User: Which surface of this DUF2508 family protein from unclassified Acutalibacter does the nanobody cover?

Target: MTDSQIYQNYQAAFDYRAMAREAAREREILQGRLRARKREGPKSPDKEQVWLQENRILYSMYLEQRANEIAFSRRAGWREKRGAI

Starting nanobody: QVQLVETGGGLVQAGGSLRLSCVASGGTSSIRSMGWFRQAPGKERDFVAGIVLRSGSTYYQDSVKGRFTISRDNAKNTVYLQMNSLKPEDTAVYYCKASRYTFPLLFDDDDVWGRGTLVTVSS

The two are predicted to dock like this:
Amino acid sequence: MTDSQIYQNYQAAFDYRAMAREAAREREILQGRLRARKREGPKSPDKEQVWLQENRILYSMYLEQRANEIAFSRRAGWREKRGAI
Amino acid sequence: QVQLVETGGGLVQAGGSLRLSCVASGGTSSIRSMGWFRQAPGKERDFVAGIVLRSGSTYYQDSVKGRFTISRDNAKNTVYLQMNSLKPEDTAVYYCKASRYTFPLLFDDDDVWGRGTLVTVSS
């Protein structure tokens, strides 16, 4: 493994930790926005179906970020143990 | 600065197809997701479809599922919206949006918008 490849491996480990923090931040934003939408409800009765559909889409995005947070945290831990001093 | 240019709008008969393109230029490495929104006269700008650029995960408003397909070409910094089985209620100005977040549905002050392309579906 070359010095360049070693440097790239450290960058990859750093990237996973940053990606995990980004996913956690986005999960929190999505969760807060979903809670606010639930409290507020649809703007009018004729918009309820669109409002419900959007909430399902946002919930899917929330679930993806929760899964990403877990996966990237695990990858960062693996890489940091191998590359850490 | 990121700039977005939409193309592919036009007049089409109901049942027809159109393909929209959105080309991003400038500092595009910060873009994490892109999406299409549409606005009919007197209505709010509504989400149509979105894509997370790294993962390719896609999201669709229910009214377009099975008819519209969002896709990406990361090498060209371009997203596409293939619109099939078009209906008169699909008539709107279609806007491309780019976000530094991976949730294309939500708005953020730093989001970048294109100027839009008009799609007219005649019955």
């Amino acid at each position: 493994m070359t010095d360049s490849q070693i440097y790239q491996n450290y960058q990859a480990a750093f990237d996973y930790r940053a990606m995990a923090r980004e996913a956690a931040r986005e999960r929190e934003i999505l969760q807060g926005r979903l809670r606010a939408r639930k409290r507020e409800g649809p703007k009018s009765p004729d918009k309820e179906q669109v409002w419900l559909q959007e909430n399902r889409i946002l919930y899917s995005m929330y679930l993806e970020q929760r899964a990403n947070e877990i996966a990237f945290s695990r990858r960062a831990g693996w890489r940091e143990k191998r590359g850490a001093i | 600065q990121v700039q977005l240019v939409e193309t592919g709008g036009g007049l089409v008969q109901a049942g027809g197809s159109l393909r929209l393109s959105c080309v991003a230029s400038g500092g595009t490495s910060s873009i994490r997701s892109m999406g299409w929104f549409r606005q009919a006269p007197g209505k709010e700008r509504d989400f149509v479809a979105g894509i997370v650029l790294r993962s390719g995960s896609t999201y669709y408003q229910d009214s377009v599922k099975g008819r519209f397909t969002i896709s990406r070409d990361n090498a060209k910094n371009t997203v596409y919206l293939q619109m099939n089985s078009l209906k008169p209620e699909d008539t709107a100005v279609y806007y491309c949006k780019a976000s530094r977040y991976t949730f294309p549905l939500l708005f953020d002050d730093d989001d970048v918008w294109g100027r839009g392309t008009l799609v007219t579906v005649s019955s």

Reply: It covers a helical surface where the target's I29, L30, I57, L58 and M61 lie among charged residues such as E22, E26, R33 and E64. Numbering runs sequentially along each chain, without an antibody scheme. All structures and binding effects here are model predictions, and experiments might disagree.

User: Taking the best design so far as the reference, does R32→V + Y101→S make the binder less effective?

Reply: Yes, far less, by prediction. The binder's R32, in CDR1, forms a salt bridge with the target's E22, while Y101, in CDR3, lies against E26 and I29. The mutant has no reliable pose, and either the lost charge or the lost ring could be responsible.

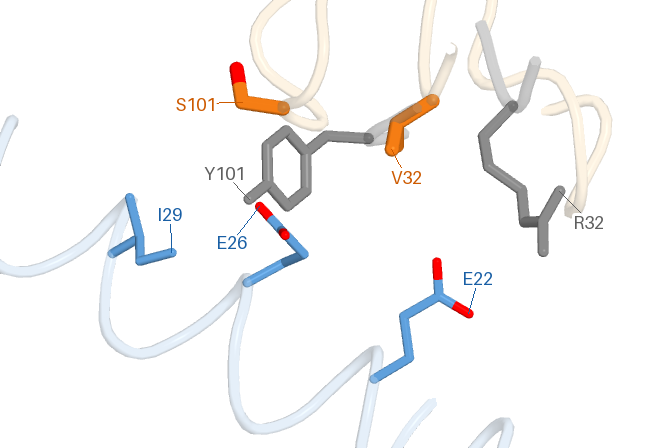
R32→V + Y101→S near E22, E26 and I29, with old side chains gray, new ones orange and target residues blue. Here and below, any dashes link polar atoms that lie close in one sampled model; the text follows the consensus of the predictions, so the two can differ.

User: Does R32→K + R54→W make it stick better?

Reply: Yes, predicted binding improves, and this becomes the reference. Lysine preserves the bridge to E22. In CDR2, R54 only grazes the target's M19, whereas tryptophan rests on F72, plausibly a better hydrophobic match. Framework E44 also gains a bridge to the target's K47. Neither replacement is tested alone.

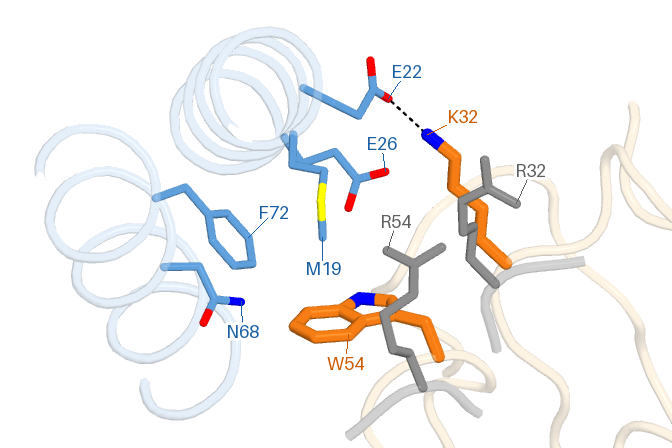
R32→K + R54→W with the target's M19, E22 and F72.

User: Gain, loss or no change from Y101→D?

Reply: A large predicted loss. The reference tyrosine hydrogen-bonds to the target's R25 besides covering E26 and I29. No dependable pose emerges with aspartate, which is shorter and may be repelled by E26.

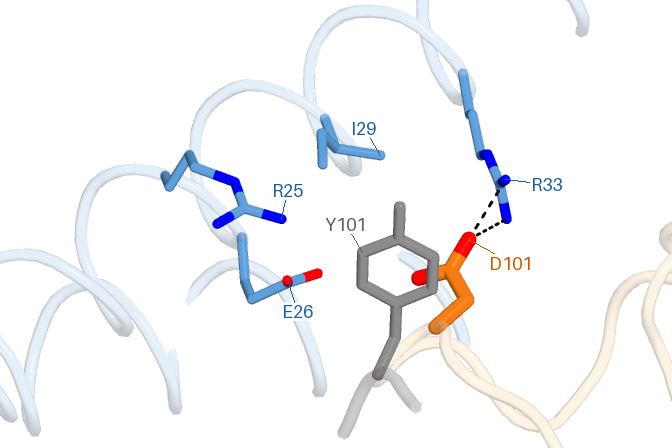
Y101→D beside the target's R25, E26 and I29.

User: Will L105→K let the binder engage more strongly?

Reply: No, much less strongly in the model. This CDR3 leucine nestles among the target's E54, I57, L58 and M61. The mutant cannot be placed reliably, probably because a charge suits this largely greasy patch poorly.

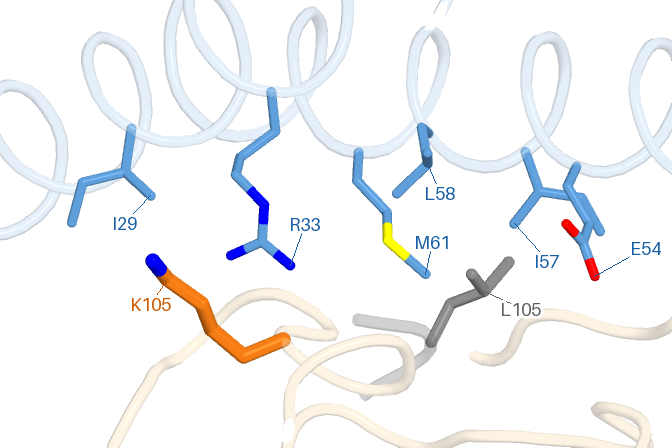
L105→K, overlaid on the reference pose, with the target's E54, I57, L58 and M61.

User: Is F103→H + L106→I a gain-of-affinity change?

Reply: No, predicted affinity falls sharply. In CDR3, F103 contacts the target's E26, I29 and L30, and L106 contacts R33 and L58. A more polar ring or altered branching could spoil that fit, but the uncertain pose cannot show which.

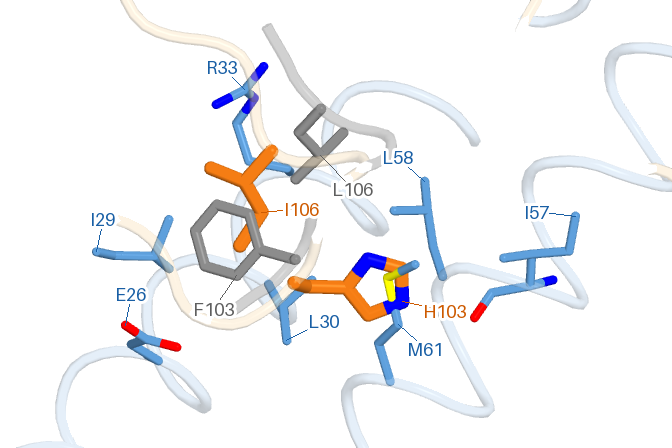
F103→H + L106→I, overlaid on the reference pose, with the target's I29, L30, R33 and L58.

User: Does W54→Y + L105→A make the binder less effective?

Reply: Yes, the prediction is far worse, with no settled pose. Tyrosine offers the target's F72 a smaller ring, and alanine would leave space beside I57, L58 and M61. Either may contribute.

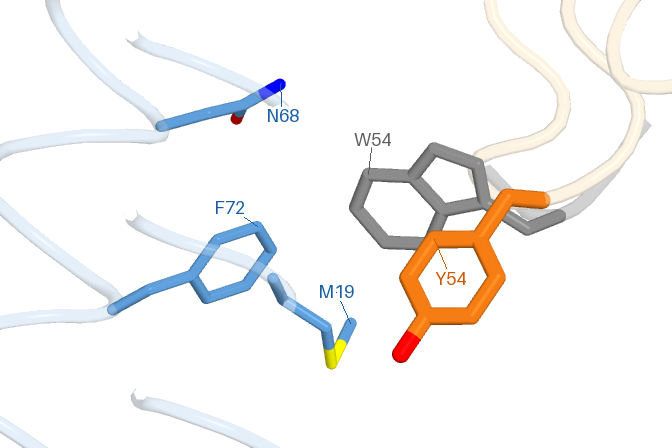
W54→Y, overlaid on the reference pose, near the target's N68 and F72.

User: Does W54→F + F103→L improve its grip?

Reply: No, modelled binding is much worse, and the pose is unreliable. Both positions stay hydrophobic but shrink, so size or shape may matter against the target's F72, its I29 and L30, or both sites.

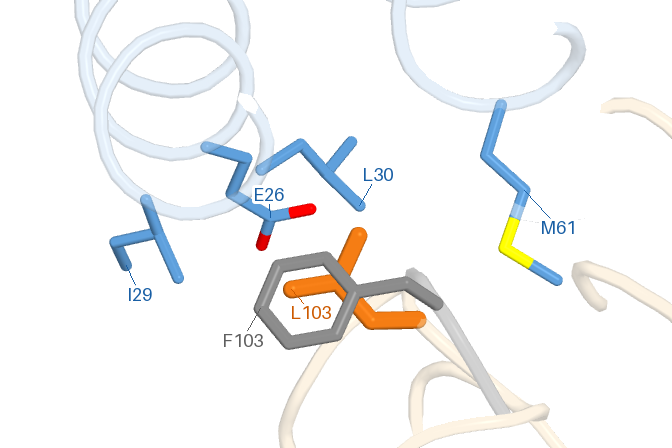
F103→L with the target's E26, I29, L30 and M61.

User: Gain, loss or no change from Y59→I + L105→N?

Reply: A heavy predicted loss, without a trustworthy pose. Y59, in CDR2, lies on the target's I57 and M61 and hydrogen-bonds to E64. Isoleucine cannot make that bond, while asparagine brings a polar group to L105's hydrophobic site.

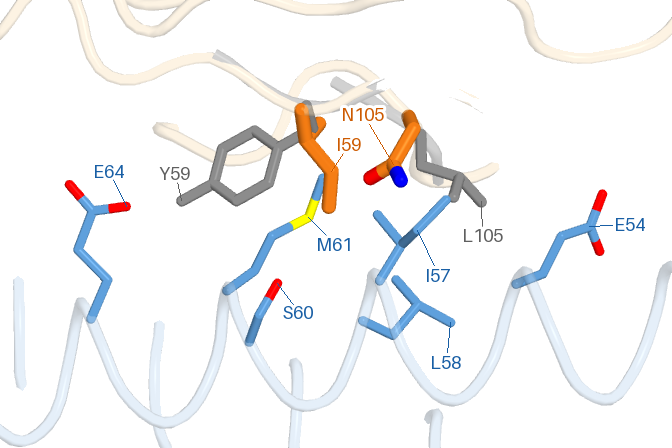
Y59→I + L105→N, overlaid on the reference pose, with the target's I57, L58, M61 and E64.

User: Will Y59→H alone give stronger engagement?

Reply: No, it is predicted to be weaker. Histidine keeps the target's M61 and E64 but loses I57. Elsewhere, the binder's F103 picks up M61 and its E44 loses the K47 bridge. Tyrosine's larger ring seems useful beyond its hydrogen bond.

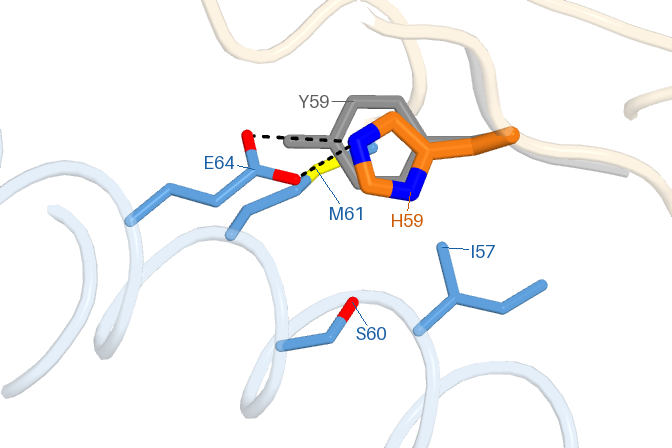
Y59→H with the target's I57, M61 and E64.

User: Does Y101→M raise affinity?

Reply: No, computed affinity drops steeply, and no clear pose remains. Methionine could in principle cover the target's I29 but cannot replace the hydrogen bond to R25, suggesting that hydrophobic bulk is insufficient here.

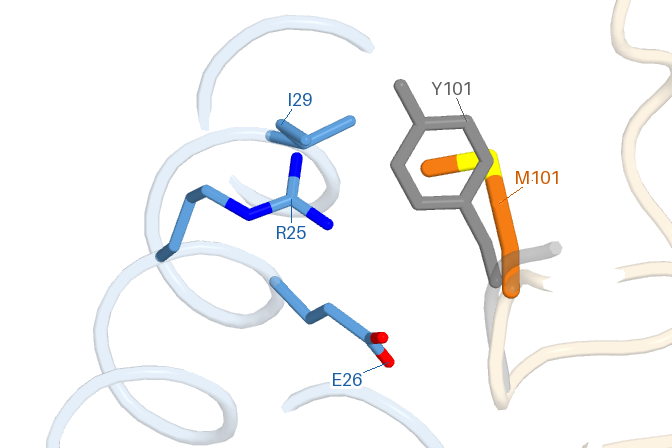
Y101→M near the target's R25, E26 and I29.

User: Does Y101→L + T102→R make the binder less effective?

Reply: Yes, far less in the model, which finds no convincing pose. Leucine lacks tyrosine's hydroxyl. T102, in CDR3, hydrogen-bonds to the target's E26 and Q65, an arrangement arginine may disturb. The two effects cannot be separated.

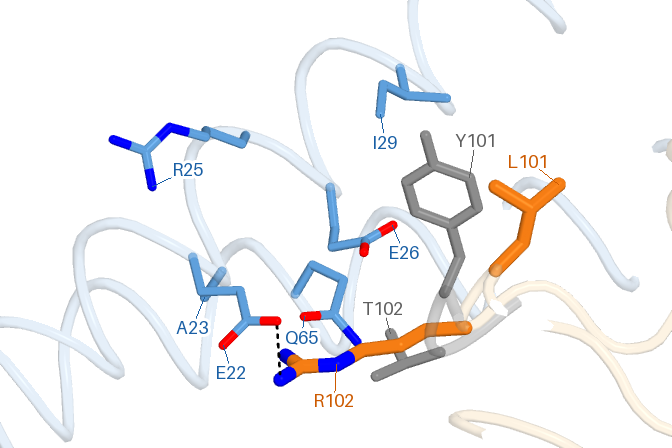
Y101→L + T102→R with the target's R25, E26, I29 and Q65.

User: Does Y101→R make it stick better?

Reply: Yes, predicted binding improves, making this the reference. Arginine trades tyrosine's contacts for a salt bridge with the target's E26, which likely explains the gain. The binder's W54 also gains contact with N68, while F103 loses E26.

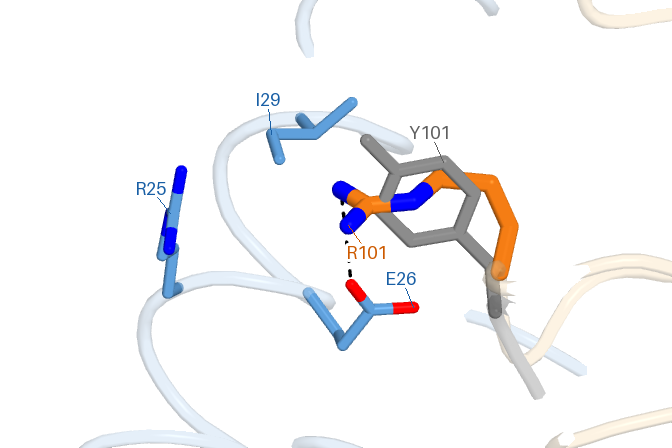
Y101→R with the target's R25, E26 and I29.

User: Gain, loss or no change from D108→S?

Reply: A large loss is predicted. This CDR3 aspartate pairs with the target's R33, whereas serine makes no lasting contact. The binder's R101 adds packing against E26, apparently too little to offset the missing charge pair.

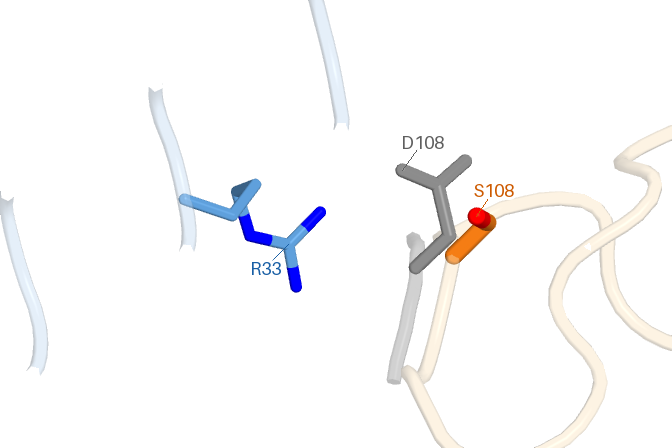
D108→S beside the target's R33.

User: Will F103→V + L106→I strengthen engagement?

Reply: No, expected binding is much weaker, with no reliable placement. Valine may be too short to cover the target's I29 and L30, and isoleucine reshapes the side chain facing R33 and L58. Neither is isolated.

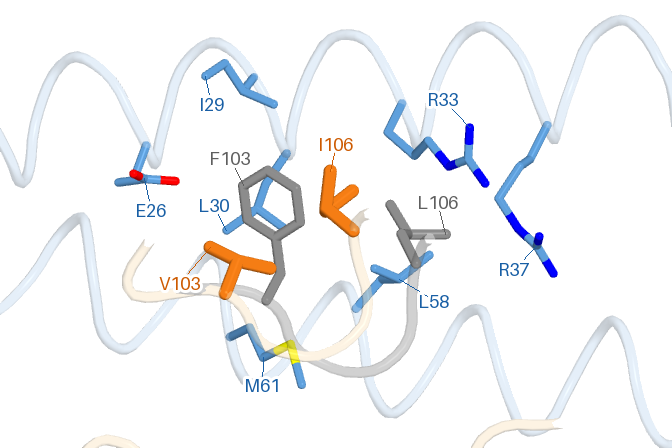
F103→V + L106→I with the target's I29, L30, R33 and L58.

User: Is S57→T + L106→F a gain-of-affinity change?

Reply: No, predicted affinity is far lower and the pose uncertain. The binder's S57, in CDR2, hydrogen-bonds to the target's E64. Threonine keeps a hydroxyl but adds a methyl, and phenylalanine adds bulk near R33 and L58, so crowding is possible at either site.

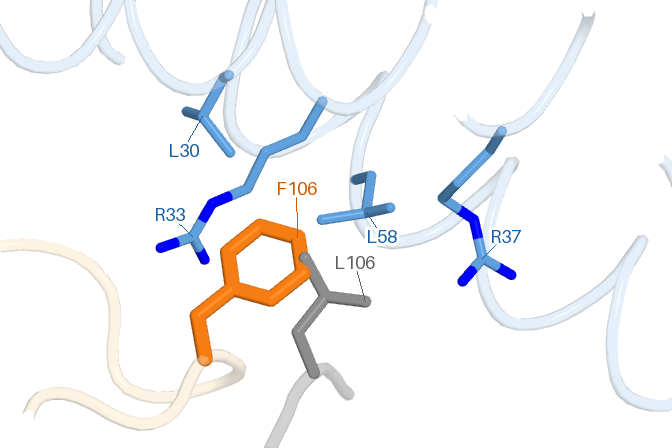
L106→F with the target's L30, R33, R37 and L58.

User: Does R101→K make the binder less effective?

Reply: Yes, far less, according to the model. Lysine touches the target's E26 without forming the salt bridge, although the binder's S55 gains a hydrogen bond to E64 and F103 regains E26. Arginine's reach and forked tip probably matter beyond its charge.

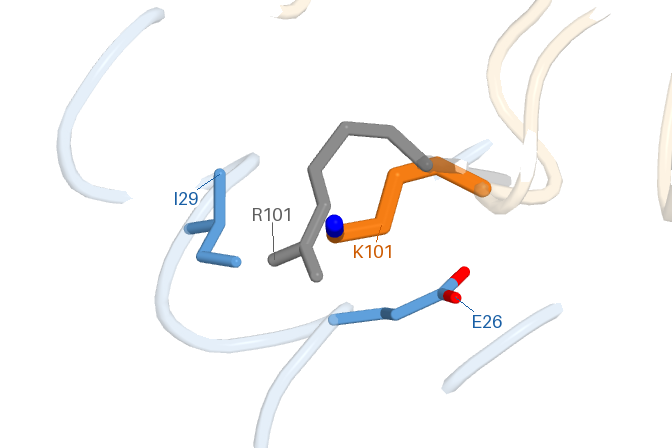
R101→K with the target's E26 and I29.

User: Does S57→Y help it stick?

Reply: No, predicted binding is much worse, with no credible pose. The large ring probably cannot fit where serine's small hydroxyl meets the target's E64.

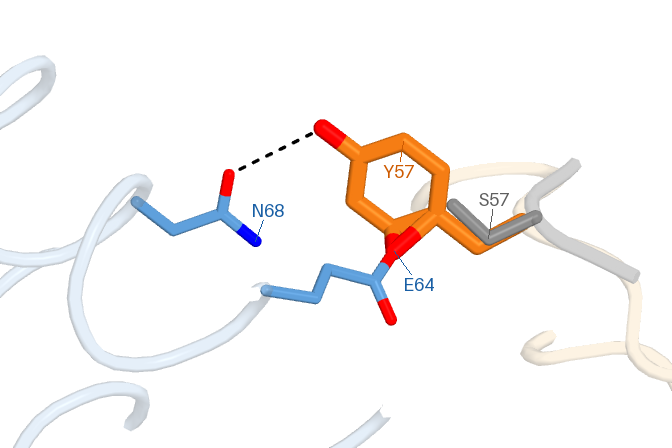
S57→Y near the target's E64 and N68.

User: Gain, loss or no change from W54→T + P104→F?

Reply: A large computed loss. Threonine gives up tryptophan's contacts with the target's N68 and F72, while phenylalanine, in CDR3, touches M61 as proline does. The binder's S55, Y60 and F103 gain contacts, and Y59 loses the target's S60. The missing tryptophan is a plausible cause, but losing proline could also loosen the loop.

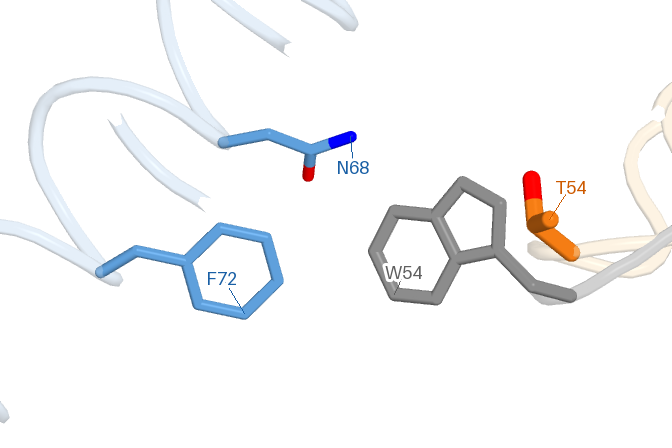
W54→T with the target's N68 and F72.

User: Will V52→I + T102→Y let it engage more strongly?

Reply: Yes, more strongly by prediction, so this becomes the reference. In CDR2, valine has no persistent contact and isoleucine merely brushes the target's E64. Y102 keeps the backbone hydrogen bond to E26 and swaps threonine's other hydrogen bonds for one to E22, while lying against E22, E26 and Q65. That broader coverage may help, though neither replacement is tested alone.

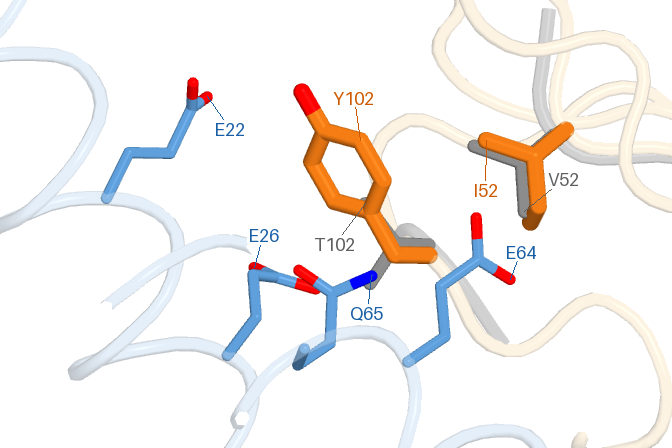
V52→I + T102→Y with the target's E22, E26, E64 and Q65.

User: Which design is best overall?

Reply: The one carrying R32→K + V52→I + R54→W + Y101→R + T102→Y. Its predicted binding is far better than the starting nanobody's, and its interface is modelled with confidence.

Sequence: QVQLVETGGGLVQAGGSLRLSCVASGGTSSIKSMGWFRQAPGKERDFVAGIILWSGSTYYQDSVKGRFTISRDNAKNTVYLQMNSLKPEDTAVYYCKASRRYFPLLFDDDDVWGRGTLVTVSS

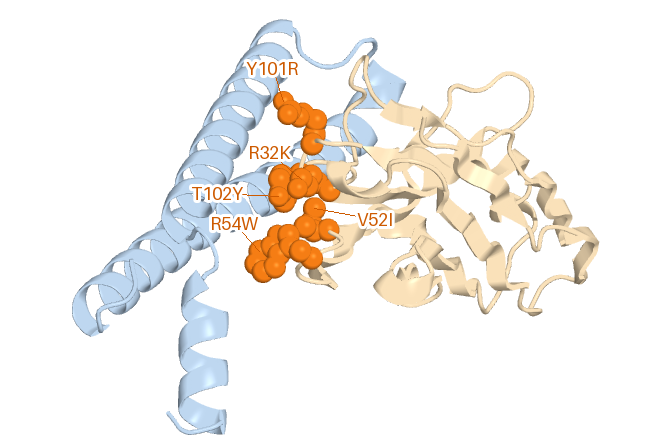
The final complex, with the target pale blue, the binder pale orange and changed side chains as orange spheres.

User: What does this target want from a binder?

Reply: The predictions favor a closely fitted hydrophobic center, with the binder's F103, P104, L105 and L106 covering the target's I29, L30, I57, L58 and M61. Around it, they favor arginine at binder position 101 for E26, tyrosine at 59 for I57, M61 and E64, and a small serine at 57 for E64. Tryptophan at 54 against F72 and tyrosine at 102 against E22 also look suitable, though each arrives with another replacement. Aspartate at 108 seems worth keeping, even though its bridge to R33 is not evident in the final model.

They disfavor lysine at 105, bulk at 57, histidine at 59, and aspartate, methionine or even lysine at 101. Mutants that shrink or reshape 54, 103 or 106 also fare badly, though that evidence comes entirely from paired replacements.